# Designing a minibinder for an archaeal PRC-barrel protein

The target is a PRC-barrel domain-containing protein from Archaea, possibly just one domain of it. The site consists mostly of beta strands, with some neighbouring loops, and the binder has 90 residues. All structures and binding outcomes here are computed, and none comes from an assay.

Target sequence: MVLELNVTERKDVITKDGKKIGTLIGANVDTKTWTVLTLVVEVFKEVIEDLKIKKSVLKAPKITLKTDIVSVVGDVVQLSVDIKELKDYI

Starting binder: GRYIIFFQAKDKKKRDKILNFVKSLLNSEVPIRAVVGSKNFLYIVLQIPANASPSAKRLLKRLVERIKKFLEEEGVGYLVFSGEVEIDDQ

Backbone model:
């Protein structure tokens, strides 16, 4: 079973090339293994357009990111990929 | 309530030190589980039923804060996710 949990403190999410894409709002967690499967990030509108994500689905401006691309967790969440590569991990 | 403390510790000695600290917090009122994932991610899971006693709820929050402080002292960045336990079949 997968549960969406909220983050207790929102943090900026920044790509390897220094682009702030949005804020961390939560995670999807596998309750069988108790591991975080994906991070849930509320993204800026311009980032959605830059990633060329189709807007035919009228949903909130958020994406899910595989934890494999998290390189630093601290005051911010730093990713190990540049913004141009981000779509491959959504 | 449920808390997951998520962090990455690439250095094995640091991981062992953190896991040993978490082991020192084991108790009979609040279950604590440590999971080692891929890429040196670690997950510390603490949860109690929604109908747990006020003392168990206070202990849960105190344990979470102790783990956060330990990670800060070790220079380890972390994320905390929280949510309610949806399954009340105990």
């Amino acid at each position: 079973m997968v549960l969406e949990l909220n983050v207790t403190e929102r943090k900026d999410v920044i790509t390897k090339d220094g682009k702030k894409i949005g804020t961390l709002i939560g995670a999807n967690v596998d309750t069988k293994t108790w591991t975080v499967l994906t991070l849930v990030v509320e993204v800026f509108k311009e980032v959605i357009e830059d990633l060329k994500i189709k807007k035919s689905v009228l949903k909130a401006p958020k994406i899910t990111l595989k934890t494999d691309i998290v390189s630093v967790v601290g005051d911010v969440v730093q990713l190990s990929v540049d913004i141009k590569e981000l779509k491959d991990y959504i | 309530g449920r808390y997951i403390i998520f962090f990455q510790a690439k250095d094995k000695k640091k991981r062992d030190k953190i896991l040993n600290f978490v082991k020192s917090l084991l108790n009979s009122e609040v279950p604590i589980r440590a999971v080692v994932g891929s890429k040196n991610f670690l997950y510390i899971v603490l949860q109690i039923p929604a109908n747990a006693s006020p003392s168990a709820k206070r202990l849960l929050k105190r344990l979470v804060e102790r783990i956060k402080k330990f990670l800060e002292e070790e220079g380890v960045g972390y994320l905390v996710f929280s949510g309610e336990v949806e399954i009340d079949d105990q």

Mutations are always in the binder, and the residues they contact are the target's. Each mutant is compared with the template, the best design so far.

## 1. V35Q and V45I

Problem: V35 grazes target T33, W34 and T35, while V45 rests on W34. What do V35Q and V45I change?

Solution: Predicted binding is essentially unchanged, so the template stays. Q35 remains peripheral and I45 still meets W34, suggesting room for either branched side chain.

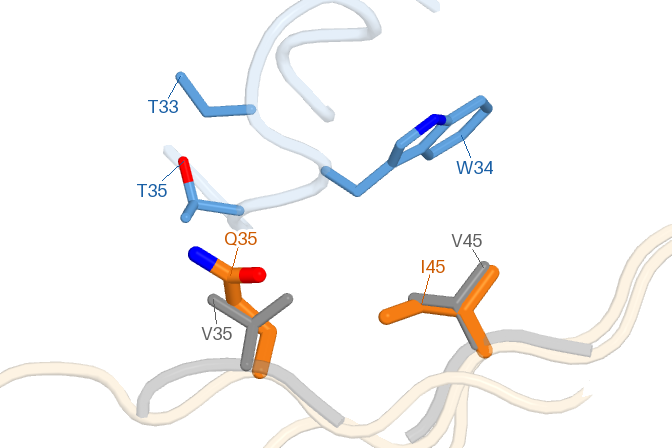
V35Q and V45I near target T33, W34 and T35, with old side chains gray, new ones orange and target residues blue. Only one of the repeated predictions is pictured each time, with dashes for its possible hydrogen bonds; the description keeps to bonds found in a majority of the models.

## 2. R2Y and L42I

Problem: R2 lies against target L3 and W34, and L42 has no steady contact. How do R2Y and L42I fare?

Solution: The mutant performs about the same in silico and is not kept. Y2 retains both contacts, so a positive charge seems unnecessary there. I42 stays off the interface.

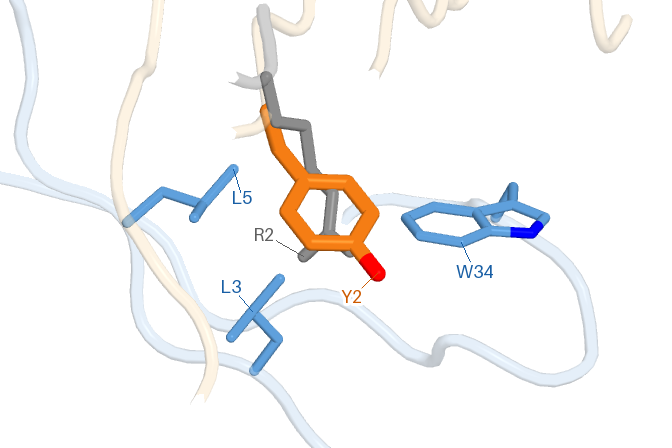
R2Y beside target L3, L5 and W34.

## 3. R2L and Y78Q

Problem: R2 meets target L3 and W34, while Y78 brushes K11 and V73. What follows from R2L with Y78Q?

Solution: Predicted binding is sharply reduced, and the template stands. The binder cannot be placed reliably, so no new contacts explain the loss.

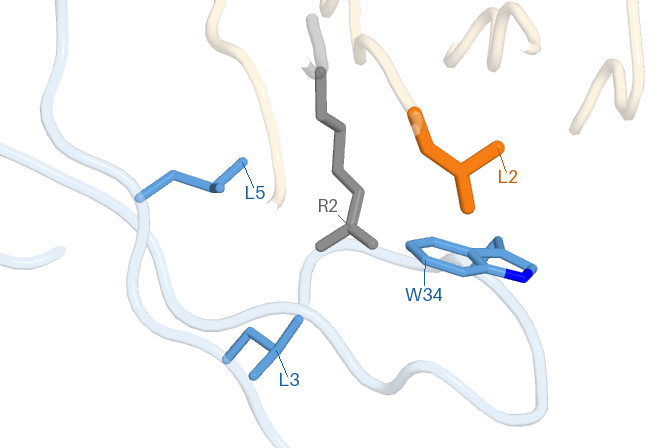
R2L with target L3, L5 and W34.

## 4. K39R and Y78K

Problem: Loop residue K39 leans on target D68, and Y78 skims K11 and V73. What about K39R with Y78K?

Solution: This mutant badly underperforms in silico and is dropped. Its placement is uncertain too. Both this mutant and the last replace Y78, which may matter more than its light contacts imply.

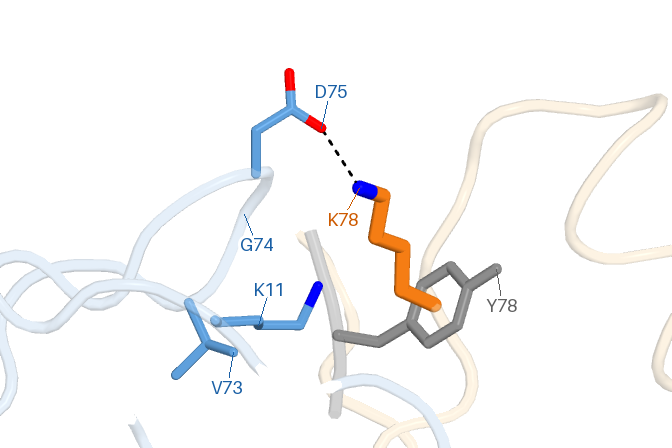
Y78K near target K11, V73, G74 and D75.

## 5. I4Q and F81T

Problem: I4 contacts target L5, V29 and W34. F81 spans L5, N6, V7, L24, G26 and A27. What happens with I4Q and F81T?

Solution: The pair is predicted to diminish binding and is discarded. The binder shifts, Q4 keeps only W34, and T81 loses L24, G26 and A27. Both polar replacements probably cover this greasy surface less well.

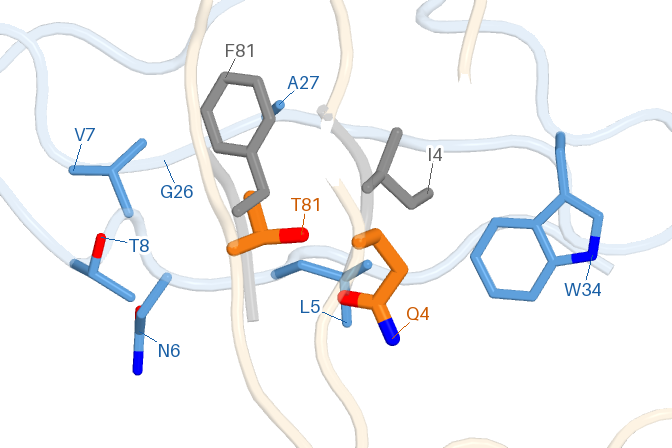
F81T and I4Q with target L5, V7, G26, A27 and W34.

## 6. F41N and F81S

Problem: F41 sits on target T67, and F81 covers the patch from L5 to A27. What do F41N and F81S do?

Solution: The mutant is predicted to bind far more weakly and is set aside. No dependable binding arrangement emerges, plausibly because two aromatic rings give way to small polar groups.

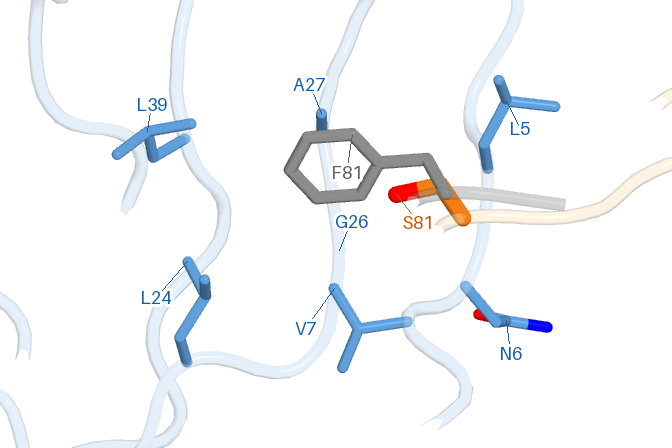
F81S near target L5, V7, L24, G26 and A27.

## 7. S38N and F81T

Problem: S38 has no steady contact, whereas F81 reaches across target L5, V7 and L24. How does S38N combine with F81T?

Solution: Predicted binding is greatly reduced, so neither is kept. N38 still makes no lasting contact, and T81 touches only L5. The missing ring is the likelier cause.

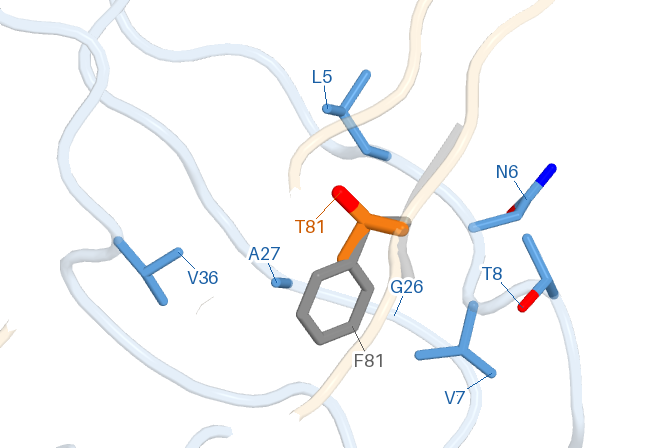
F81T beside target L5, V7, G26 and A27.

## 8. G77D and V80P

Problem: G77 grazes target V73 and G74, and V80 hydrogen-bonds to T8, backbone to backbone. What comes of G77D and V80P?

Solution: The mutant is predicted to bind much worse and is dropped. Its position on the target is unresolved. Proline lacks a backbone NH and could disrupt strand pairing, though losing glycine might also strain the loop.

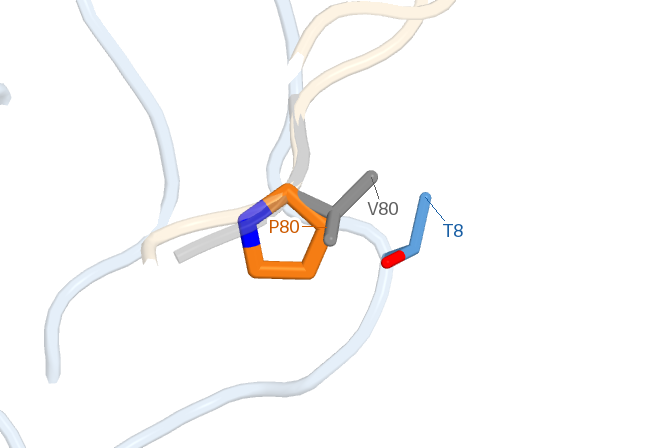
V80P opposite target T8.

## 9. F6M and S82A

Problem: F6 contacts target V36 and T67, and the S82 backbone pairs with N6. What is the effect of F6M with S82A?

Solution: The pair is predicted to boost binding greatly, and the mutant becomes the template. M6 keeps V36, A82 keeps the backbone bond, and binder F41 gains target V73. Flexible methionine may let the surfaces settle better, but these modest contact changes do not explain so large a gain or show which mutation supplies it.

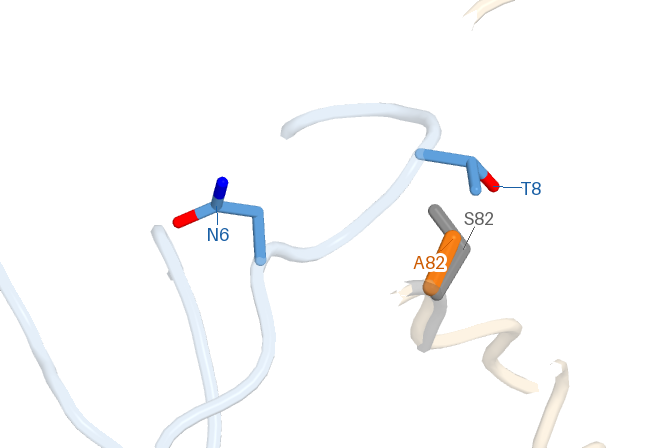
S82A next to target N6 and T8.

## 10. S38T and K39R

Problem: S38 now brushes target T67, and K39 touches D68 and hydrogen-bonds to its backbone. Do S38T and K39R matter?

Solution: Predicted binding holds about level, and the template stays. T38 has no steady contact, while R39 reproduces lysine's interactions. That tolerance points to Y78K as the trouble in mutant 4, although the template differed.

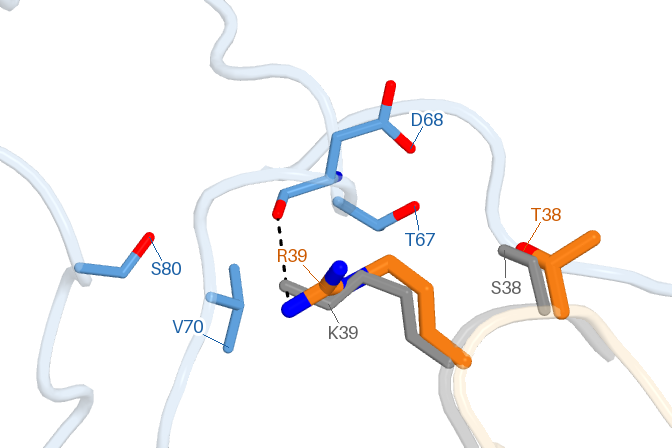
K39R and S38T near target T67, D68 and V70.

## 11. Q8M and A9L

Problem: Q8 skims target V70 through V73, and A9 has no steady contact. How do Q8M and A9L perform?

Solution: The mutant outperforms in silico and is the new template. M8 settles against V36, L39 and T67, while L9 grazes V73. Binder M6 gains L5, V29 and W34, as binder R2 loses L3, L5 and W34. Fuller coverage of hydrophobic surface probably helps, though neither mutation is tested alone.

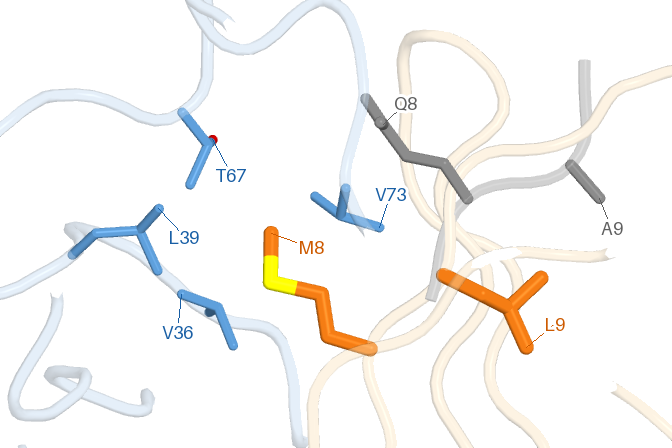
Q8M and A9L with target V36, L39, T67 and V73, the old binder overlaid on the new pose.

## 12. M6I and K10L

Problem: M6 now spans target L5, V29, W34, T35 and V36, and K10 rests on S71. What results from M6I and K10L?

Solution: The mutant is predicted to bind more weakly and is not kept. Neither new residue holds a contact, and the binder shifts, bringing its I5 onto target L5 and V29. Branched isoleucine may lack methionine's reach, but K10L could also contribute.

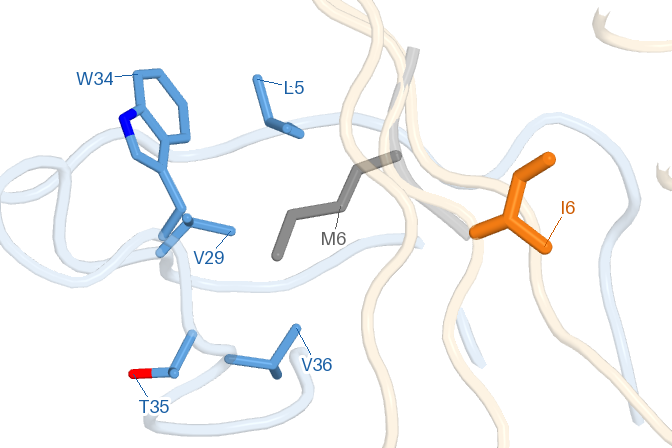
M6I with target L5, V29, W34, T35 and V36.

## 13. M8N and L79E

Problem: M8 contacts target V36, L39 and T67, and L79 lies among K11, L24, V73 and V77. What about M8N with L79E?

Solution: Predicted binding falls steeply, and the template stands. In a shifted pose, N8 hydrogen-bonds to the S71 backbone and E79 forms a salt bridge with K11. These apparently cannot repay the hydrophobic contacts lost with V36, L39, V73 and V77.

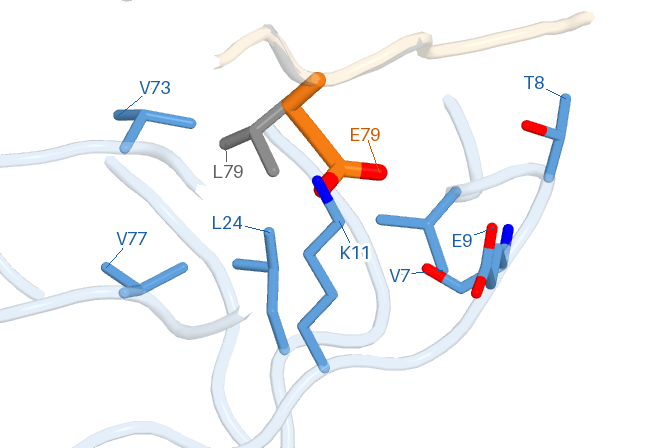
L79E among target V7, K11, L24, V73 and V77.

## 14. K39Y and F41Y

Problem: K39 now only brushes target D68, and F41 contacts T67 and V70. What do K39Y and F41Y bring?

Solution: Predicted binding is about the same, and neither is adopted. Y39 leans on D68. Y41 stays on T67 and hydrogen-bonds to its backbone but loses V70, perhaps an even trade.

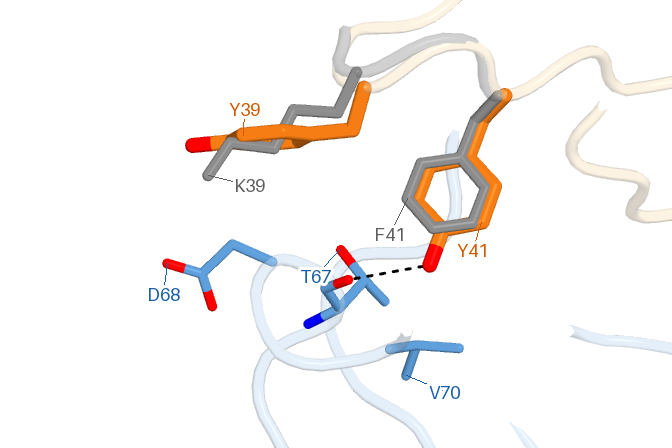
F41Y and K39Y beside target T67, D68 and V70.

## 15. F41Y and E84D

Problem: F41 meets target T67 and V70, while E84 has no steady contact. How does F41Y fare alongside E84D?

Solution: The mutant roughly matches the template in silico and does not replace it. Y41 repeats its bond to T67, and D84 just grazes L3. Either ring seems acceptable at position 41.

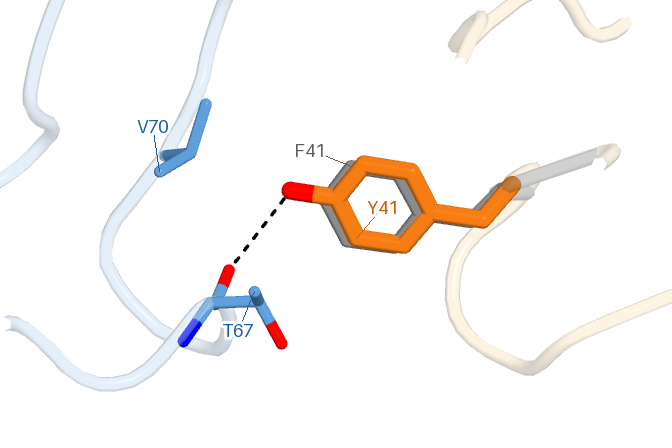
F41Y with target T67 and V70.

## 16. V35Y and F81N

Problem: V35 skims target T33 through T35, and F81 still covers the patch including L5, L24 and A27. What do V35Y and F81N do?

Solution: This mutant underperforms in silico and is dropped. Y35 touches W34 and hydrogen-bonds to its backbone, but binder M6, R33 and V45 lose that tryptophan. N81 bonds to the V7 backbone yet leaves L24, G26 and A27. Again, polar bonds seem poor substitutes for hydrophobic coverage.

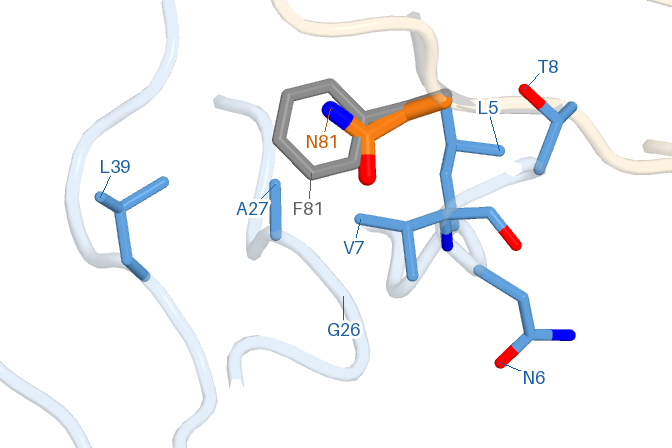
F81N near target L5, N6, V7, G26 and A27.

## 17. F41I and Y78N

Problem: F41 contacts target T67 and V70, and Y78 brushes V73 and G74. What follows from F41I and Y78N?

Solution: The pair is predicted to diminish binding severely and is discarded. No trustworthy placement is found, and the loss of either ring could be responsible.

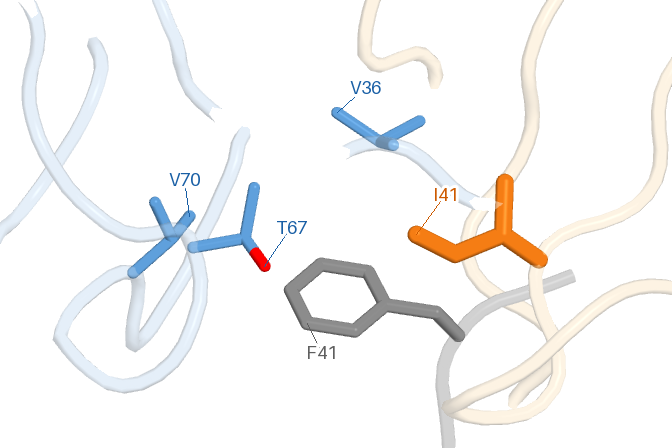
F41I near target V36, T67 and V70.

## What this target wants

The best design is mutant 11, carrying F6M, Q8M, A9L and S82A. It is predicted to bind far better than the start, with a confidently modelled interface.

Final binder: GRYIIMFMLKDKKKRDKILNFVKSLLNSEVPIRAVVGSKNFLYIVLQIPANASPSAKRLLKRLVERIKKFLEEEGVGYLVFAGEVEIDDQ

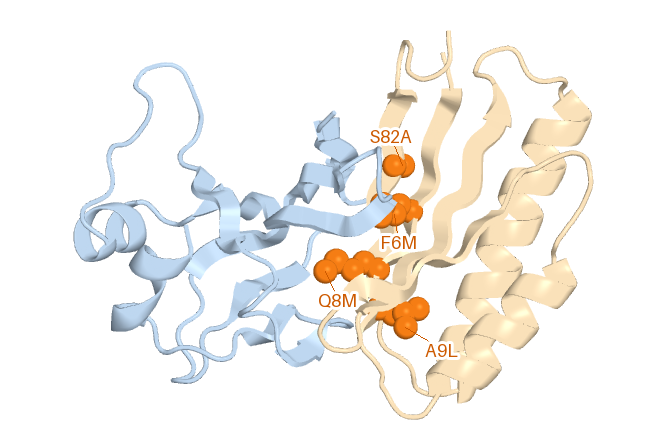
The final complex, with the target pale blue, the binder pale orange and side chains changed from the start as orange spheres.

The predictions favor a paired strand flanked by hydrophobic contacts. Binder V80 and A82 pair their backbones with target T8 and N6. Beside them, F81 supplies a large ring for the patch around target L5, V7 and L24, and L79 a nonpolar chain for L24, V73 and V77.

Flexible methionines suit binder positions 6 and 8, together covering target L5, V29, W34, V36 and L39. Binder I4, R33 and V45 surround target W34, and Y43 covers T35 and V36. Position 41 appears to prefer phenylalanine or tyrosine against target T67, while position 39 tolerates several large side chains.

Since mutations came in pairs, individual effects remain inferences. Still, the predictions argue against proline at binder position 80, isoleucine at 6, polar replacements at 4, 8, 79 or 81, and giving up the rings at 41 or 78.